The binder covered an exposed strand of Bradyrhizobium thymidylate synthase and the largely hydrophobic helix and loop surface beside it. In this 66-residue minibinder, the second strand paired with the target's strand, while the first helix lay across the neighbouring patch.

Target sequence: MRAALDRMLKLKKKISVDTVAFTIFPERLWKIARGDRERLFALYSGAFPRYVAMNRSVNGRGLYFERMTHFNEATPSNGNQLEFILTNWKEGVRDTMLQVSIFDPARDHTRQARIVFPCLQHVSFVPTNEGLVANAFYATQYVFDKAYGNYLGLARLGAFMAHEMQLPLVRLNVTVGVAKLDGVKKKDASLEPMIAALRAAVAPSIVPGIGEPVGLAGGVSV

Starting binder sequence: MKRRQIEIVIRSDDGMEMIFRINVPTDNEDEIKELADRHKEFAIQTMRELGLDVVEVKSVRSFDSD

Co-folded model of the target and the binder:
Amino acid sequence: MRAALDRMLKLKKKISVDTVAFTIFPERLWKIARGDRERLFALYSGAFPRYVAMNRSVNGRGLYFERMTHFNEATPSNGNQLEFILTNWKEGVRDTMLQVSIFDPARDHTRQARIVFPCLQHVSFVPTNEGLVANAFYATQYVFDKAYGNYLGLARLGAFMAHEMQLPLVRLNVTVGVAKLDGVKKKDASLEPMIAALRAAVAPSIVPGIGEPVGLAGGVSV
Amino acid sequence: MKRRQIEIVIRSDDGMEMIFRINVPTDNEDEIKELADRHKEFAIQTMRELGLDVVEVKSVRSFDSD
């Protein structure tokens, strides 16, 4: 499934699923950090100027993870909103302060149609008796170009925050203001290999249940 | 122009949920189905990449009237 989608994205000169996911959460750096979030933030901060230099037109207005961790140093979070949340959680400060702003009116309110605009606007973390809930808002979502990478990145971000808060991740809520079938035509042959791969990846593992339920045939056991 | 909202719920055997509430700017039934199907498939694959077993997938549509 991912390989077919990445081939289609490459043919349309779009970025890969993993690259999209990385803009929200740098999973490879988290693996290198081996559970040390201070090292994660340092690795990302050190690498970010190179990410800008690699594609200044796309990355020059910031990336989602950069906006979350380097938002505004003149604020109480000193720019790292994720670390602020984690410190407040450890110190027992209550839950309405667990907000991550990505949209910045000072930068993003523009009448220029060609200026890059962050589609992901905000993430809210809500600890509950059952575990951590993450709520995300997208102004616009491009289904084929971006949706898989975005949702994978959000799930990885949510899992990271839950891990660091010592809670299970129990829910990821995503609201999309406008979803778009980005340039897809009904008979676009470039999509057929990706659609076939998606159907094959899902069909053997689906067991019907309530409301089109899917049961993956339990864990593999020989 | 009618608008559609699609709600998609994916649940794992551990009780983790992914919930999507998606507004779509079309009343074309083929496009609405395509959007819903792709979101279901992407969410199932996202759960699998987290090492979770999906046990329930459902979707609900709603319509705005003009």
């Amino acid at each position: 499934m991912r390989a077919a989608l990445d081939r289609m994205l490459k043919l349309k000169k779009k970025i890969s699923v993993d690259t999209v996911a990385f803009t929200i959460f740098p999973e490879r750096l988290w693996k290198i950090a081996r559970g040390d979030r201070e090292r994660l933030f340092a690795l990302y901060s050190g690498a970010f100027p190179r990410y800008v230099a690699m594609n200044r037109s796309v990355n020059g207005r910031g990336l989602y993870f950069e906006r979350m961790t380097h938002f505004n140093e003149a604020t109480p979070s000193n720019g790292n909103q994720l670390e602020f949340i984690l410190t407040n959680w450890k110190e027992g400060v209550r839950d309405t302060m667990l907000q991550v702003s990505i949209f910045d009116p000072a930068r993003d309110h523009t009448r220029q149609a060609r200026i890059v605009f962050p589609c992901l606007q905000h993430v809210s973390f809500v600890p509950t008796n059952e575990g951590l809930v993450a709520n995300a808002f997208y102004a616009t979502q491009y289904v084929f170009d971006k949706a898989y990478g975005n949702y994978l990145g959000l799930a990885r971000l949510g899992a990271f925050m839950a891990h660091e808060m010592q809670l299970p991740l129990v829910r990821l809520n995503v609201t999309v203001g406008v979803a778009k079938l980005d340039g897809v035509k009904k008979k676009d042959a470039s999509l057929e290999p990706m659609i076939a791969a998606l159907r094959a990846a899902v069909a053997p593992s689906i067991v019907p249940g309530i409301g089109e339920p899917v049961g993956l045939a339990g864990g593999v056991s020989v | 122009m009618k608008r559609r909202q699609i709600e998609i719920v994916i649940r794992s055997d551990d009780g983790m949920e992914m919930i999507f509430r998606i507004n779509v700017p079309t009343d074309n039934e083929d496009e609405i189905k395509e959007l819903a199907d792709r979101h279901k498939e992407f969410a199932i694959q996202t759960m699998r990449e987290l090492g979770l077993d999906v046990v329930e997938v459902k979707s609900v549509r709603s319509f705005d009237s003009d």

All structures and effects on binding described here were computed, not measured.

## Candidate 1

When Lys40Tyr/Leu50Lys was introduced into the starting binder, predicted binding fell sharply. Binder Tyr40 only grazed target Val202, while Lys50 took over leucine's contact with target Ala155. The binder shifted, and its Thr46 left target Leu152. A charge against this nonpolar patch may have been costly, though neither mutation was tested alone. Both were dropped.

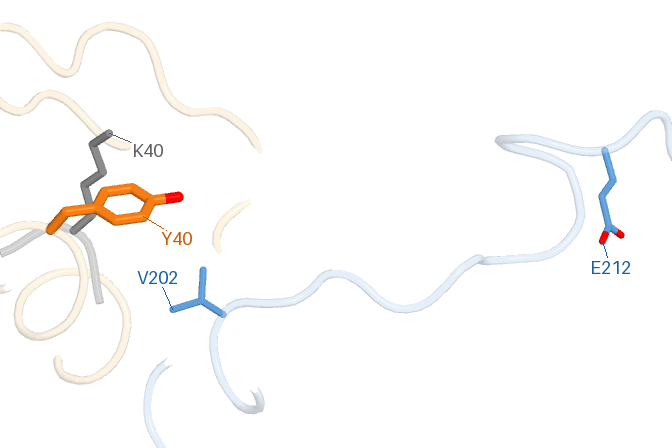
Lys40Tyr near target Val202 and Glu212, with the old side chain gray, the new one orange and target residues blue. Each close-up shows one of several predicted models, with close polar atoms joined by dashes; the text goes by what most predictions agree on, which may be fewer bonds.

## Candidate 2

In the Glu17Met/Glu49Met variant, the modelled interaction was preserved. Binder position 17 lost its salt bridge to target Arg171 but kept its backbone pairing. Binder position 49 lost polar links to target Arg2, Arg156 and Tyr148, yet still touched Leu152 in a shifted pose. The charges appeared dispensable, and the starting binder remained the working design.

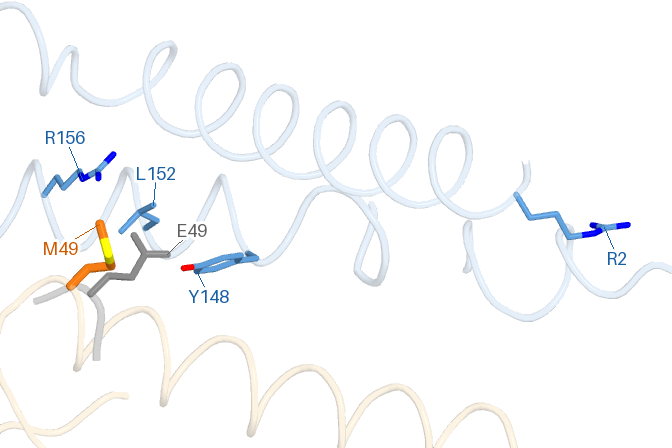
Glu49Met with target Arg2, Tyr148, Leu152 and Arg156.

## Candidate 3

With Phe42Tyr engineered in, the binder was predicted to be a tighter partner. The ring on its helix still lay against target Val143, Ala147 and Tyr148, exchanged Leu198 for Tyr151 as the pose shifted, and gained a hydrogen bond to the Val143 backbone. Tyrosine plausibly suited a hydrophobic site with a polar edge. This became the working design.

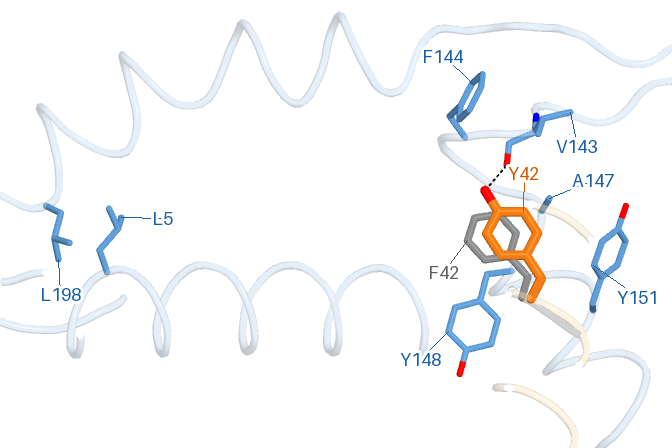
Phe42Tyr among target Val143, Ala147, Tyr148, Tyr151 and Leu198.

## Candidate 4

The Ile22Trp variant was expected to bind less avidly than the working design. Tryptophan kept the contact with target Val176 and added Ala179 and a hydrogen bond to Gln141. However, binder Asn23 lost a hydrogen bond to the target's Val176 backbone, and binder Pro25 left target Val178. The bulky ring probably disturbed its neighbours, and it was not kept.

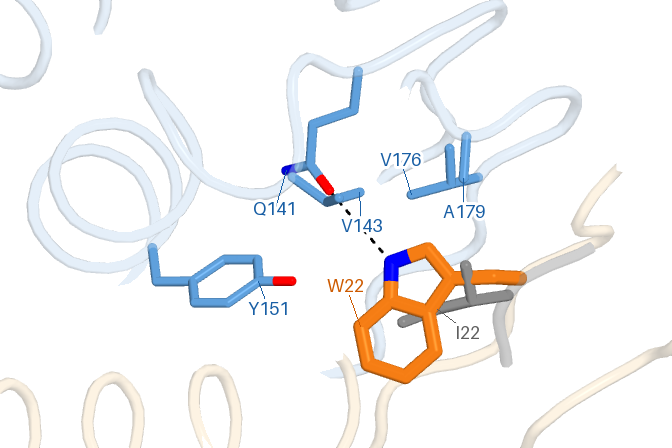
Ile22Trp with target Gln141, Val176 and Ala179.

## Candidate 5

When Arg38Ala was introduced, computed binding was essentially unchanged. Arginine on the binder helix had touched target Val143 and Phe144, whereas alanine reached only Phe144. The long, charged side chain seemed to add little, though it stayed in the working design.

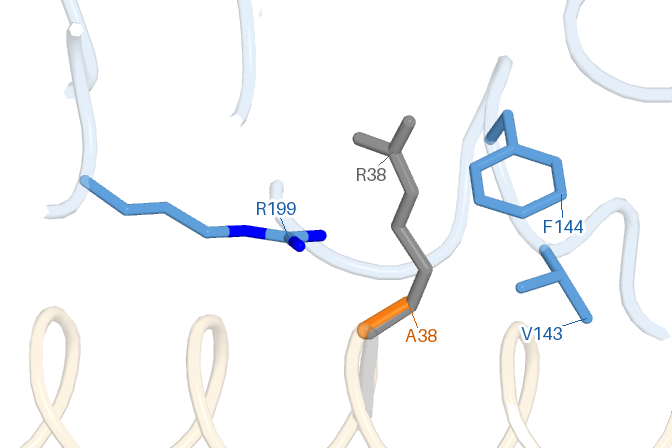
Arg38Ala beside target Val143 and Phe144, with the old binder overlaid on the new pose.

## Candidate 6

In the Thr26Gln/His39Asp variant, the predicted interaction was weakened. Binder loop position 26 merely brushed target Ala179 instead of Leu181. Binder Asp39 kept the hydrogen bond to target Tyr151 but lost histidine's contact with Val143, whose backbone also lost its bond to binder Tyr42. A carboxylate may have suited this nonpolar surface poorly, although its effect was not isolated. The pair was discarded.

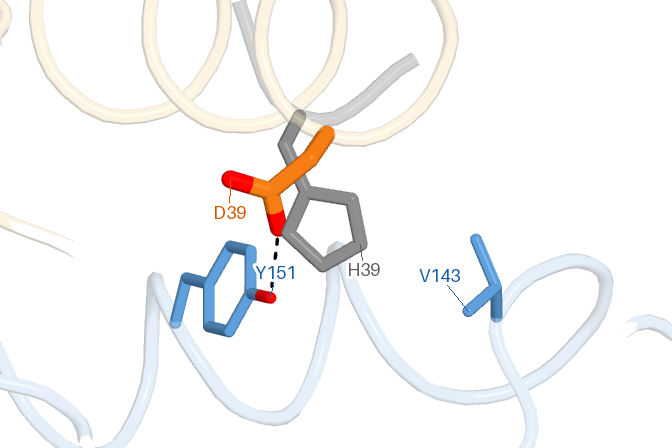
His39Asp with target Val143 and Tyr151.

## Candidate 7

Engineering in Ile19Ser/Glu49Tyr gave the target a looser partner in the model. On the binder strand, Ser19 replaced packing against target Arg171 and Asn173 with a hydrogen bond to Asn173. Binder Tyr49 traded the salt bridge to target Arg156 for packing there and a hydrogen bond to target Glu27. The pose moved, and the new bonds apparently did not repay the losses. Neither mutation was kept.

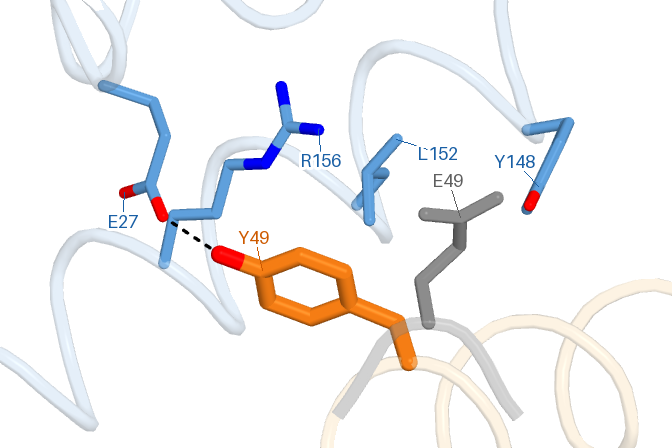
Glu49Tyr with target Glu27, Leu152 and Arg156.

## Candidate 8

The Ile19Leu/Tyr42Phe variant was predicted to bind less avidly than the working design. Binder Leu19 kept its backbone pairing but no longer rested on target Arg171 and Asn173. Binder Phe42 gave up target Tyr151 and the hydrogen bond to Val143. Reversing the earlier gain probably explained part of the decline, and both mutations were set aside.

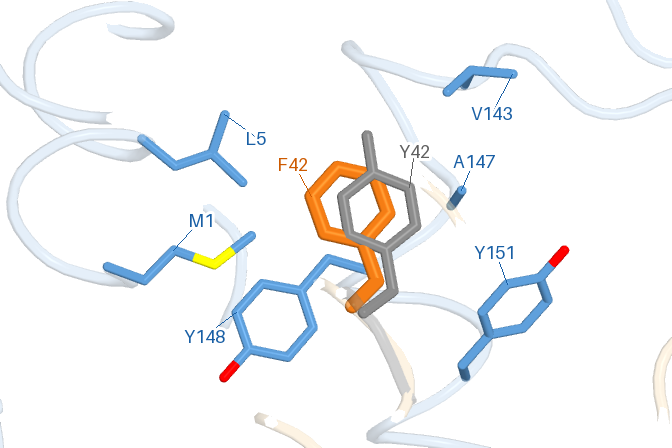
Tyr42Phe among target Leu5, Val143, Tyr148 and Tyr151, with the old binder overlaid on the new pose.

## Candidate 9

When Arg21Gln/Leu35Arg was introduced, modelled binding weakened. Binder Gln21 retained the backbone bonds to target Val174 and Val176. On the binder helix, Arg35 still touched target Leu181 but lost Val143. A charge at this hydrophobic site seemed the likelier cause, and the pair was not carried forward.

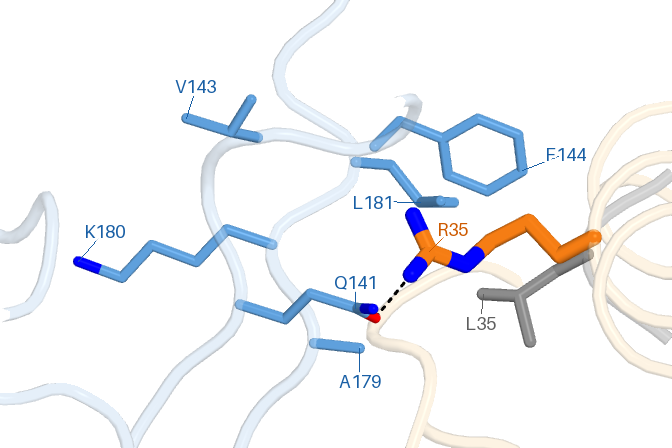
Leu35Arg with target Val143, Phe144 and Leu181.

## Candidate 10

In the Ile19His variant, the computed interaction held steady. Like isoleucine, histidine lay against target Arg171 and Asn173 while its backbone paired with Leu172 and Val174. Covering that spot may have mattered more than being aliphatic. The working design kept Ile19.

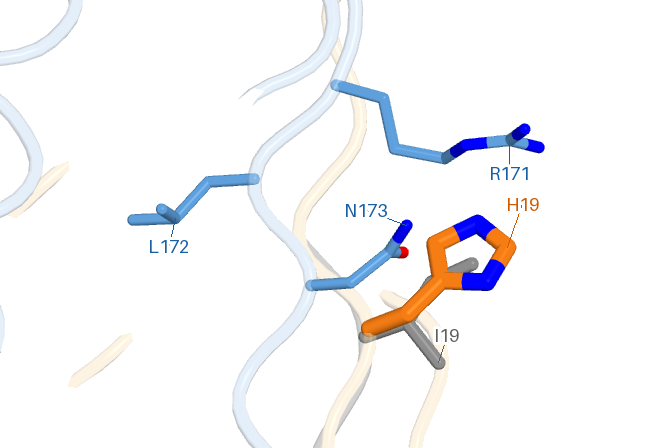
Ile19His with target Arg171, Leu172 and Asn173.

## Candidate 11

With Phe20Leu/Glu41Asp built in, the binder was a tighter predicted partner. Binder Leu20 touched target Tyr151 and Val174 as phenylalanine had, and binder position 41 made no lasting contact before or after. Binder Met18 gained target Tyr151 and binder Pro25 gained target Ala179 and Leu181, although some contacts disappeared, including binder Tyr42's hydrogen bond. The smaller leucine may have let its neighbours settle, but credit could not be divided. Both mutations entered the working design.

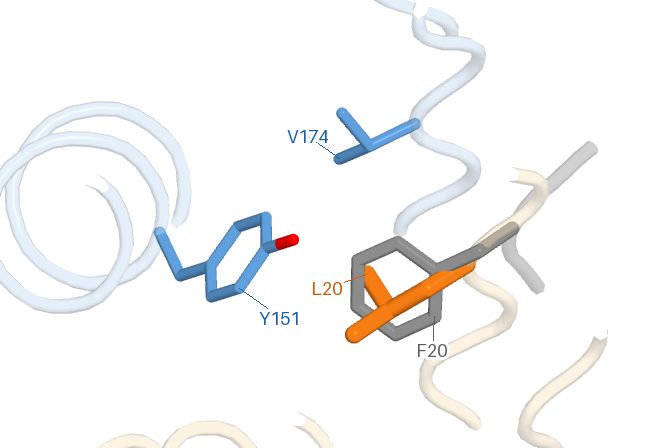
Phe20Leu with target Tyr151 and Val174.

## Candidate 12

The Arg21Asn variant was expected to bind about as well as the working design. Despite a shifted pose, this binder strand residue still bonded to target Val174 and Val176 through its backbone, which suggested little role for the side chain. Arginine was retained.

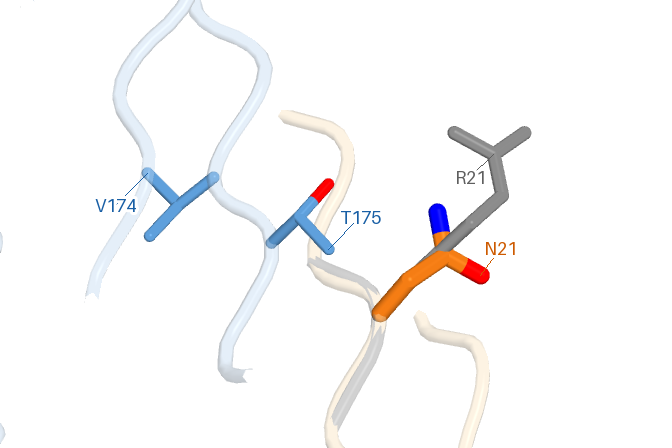
Arg21Asn near target Val174 and Thr175, with the old binder overlaid on the new pose.

## Candidate 13

When Leu35Ile/Lys58Ile was introduced, predicted binding improved. Binder Ile35 met target Val143 and Phe144 just as leucine had, while position 58, on the binder's third strand, still made no stable contact. Binder Glu34 picked up target Phe144, and binder Thr46 moved from target Tyr151 to Leu152. These small changes did not clearly explain the gain. Both mutations were carried forward.

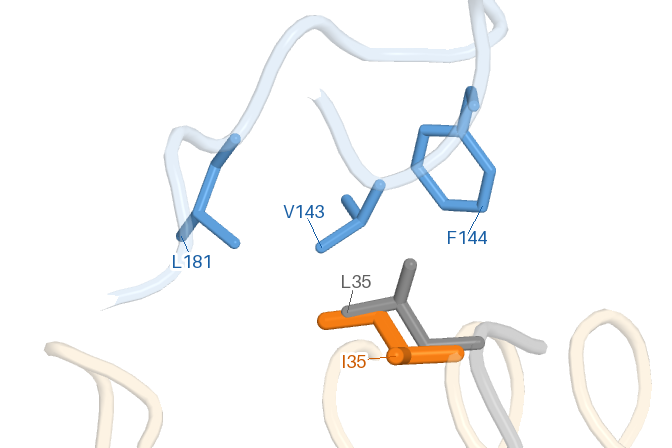
Leu35Ile with target Val143, Phe144 and Leu181.

## Candidate 14

In the Met18Leu/Asp66Asn variant, the modelled interaction was maintained. Binder Leu18 kept target Leu172 but lost Tyr151, which binder Thr46 now touched instead of target Leu152, perhaps in compensation. The binder's terminal residue 66 remained uninvolved. Neither mutation was adopted.

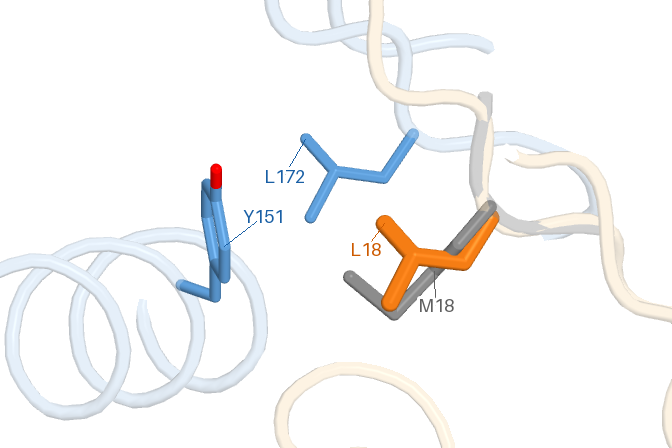
Met18Leu with target Tyr151 and Leu172.

## Candidate 15

Engineering in Pro25Glu left the binder an essentially unchanged partner in the prediction. This loop residue moved from target Ala179 and Leu181 to Val178. Binder Val24 took over target Ala179, and binder Glu31 formed a salt bridge with target Lys185, so gains and losses may have balanced. Proline stayed.

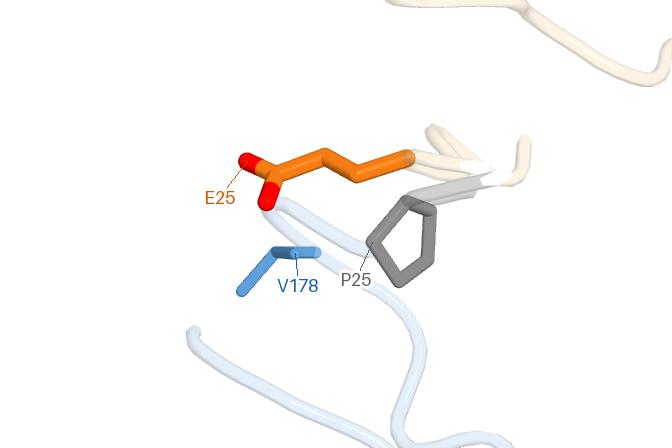
Pro25Glu beside target Val178, with the old binder overlaid on the new pose.

## Candidate 16

The Ile19Val/Gln45Arg variant was predicted to bind about as avidly as the working design. Binder Val19, β-branched like isoleucine, kept the backbone pairing and the contacts with target Arg171 and Asn173. Binder Arg45 leaned on target Tyr148 as glutamine had. The working design was left as it was.

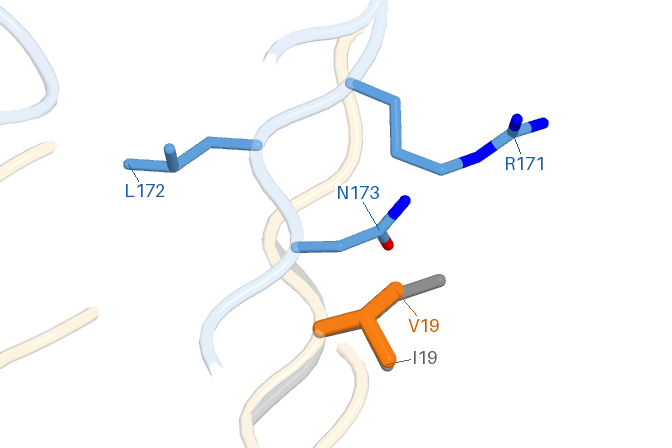
Ile19Val with target Arg171, Leu172 and Asn173.

## Candidate 17

When Arg38Ser was introduced, computed binding stayed about level. Serine touched target Phe144 as arginine had, again suggesting that this binder helix position needed neither length nor charge. It was not adopted.

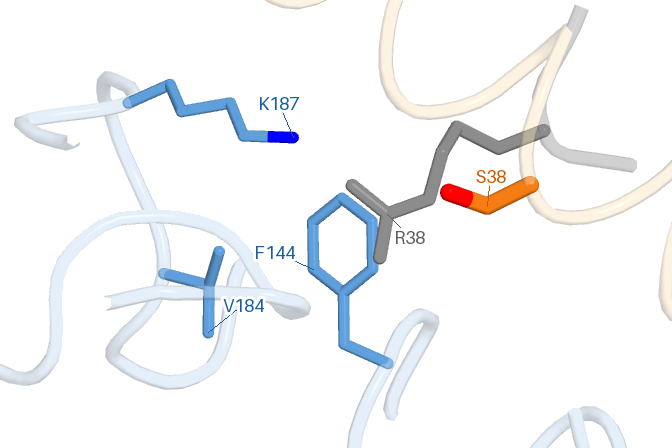
Arg38Ser with target Phe144, Val184 and Lys187.

## Final design and target preferences

The best design was candidate 13, which carried Phe20Leu/Leu35Ile/Glu41Asp/Phe42Tyr/Lys58Ile. It was predicted to bind far better than the starting binder, with a confidently modelled interface.

Final binder sequence: MKRRQIEIVIRSDDGMEMILRINVPTDNEDEIKEIADRHKDYAIQTMRELGLDVVEVISVRSFDSD

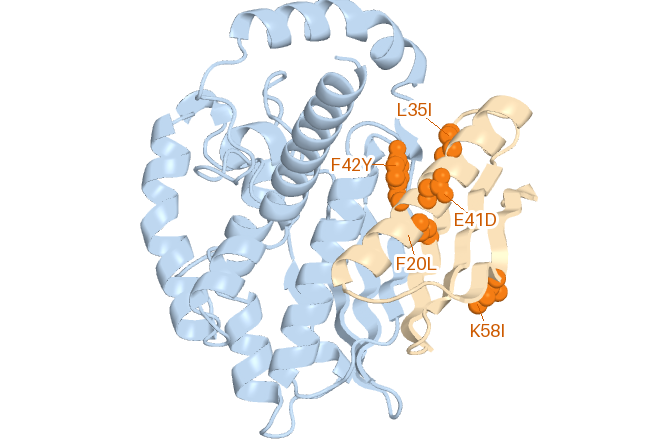
The whole final complex, with the target pale blue, the binder pale orange and side chains that differ from the start as orange spheres.

The predictions favored a binder whose residues 17, 19, 21 and 23 paired through their backbones with the target from Val170 to Ala179. Side-chain identity seemed to matter little at binder positions 17 and 21. Position 19 accepted isoleucine, valine or histidine, all of which covered target Arg171 and Asn173. Moderately sized hydrophobic residues suited binder positions 18, 20 and 22, against target Tyr151, Leu172, Val174 and Val176.

On the binder helix, the predictions favored Tyr42 against target Ala147, Tyr148 and Tyr151, the only gain traced to a single mutation. The best design also placed binder Ile35 on target Val143 and Phe144, binder His39 on target Val143 and Tyr151, and binder Leu50 on target Ala155. Binder position 38 tolerated small residues, and the salt bridges from 17 and 49 appeared optional.

The models disfavored tryptophan at binder position 22. Less certainly, because these mutations came in pairs, they also argued against losing the packing at binder position 19 and against charges at 35, 39 and 50, where the binder faced the target's hydrophobic surface.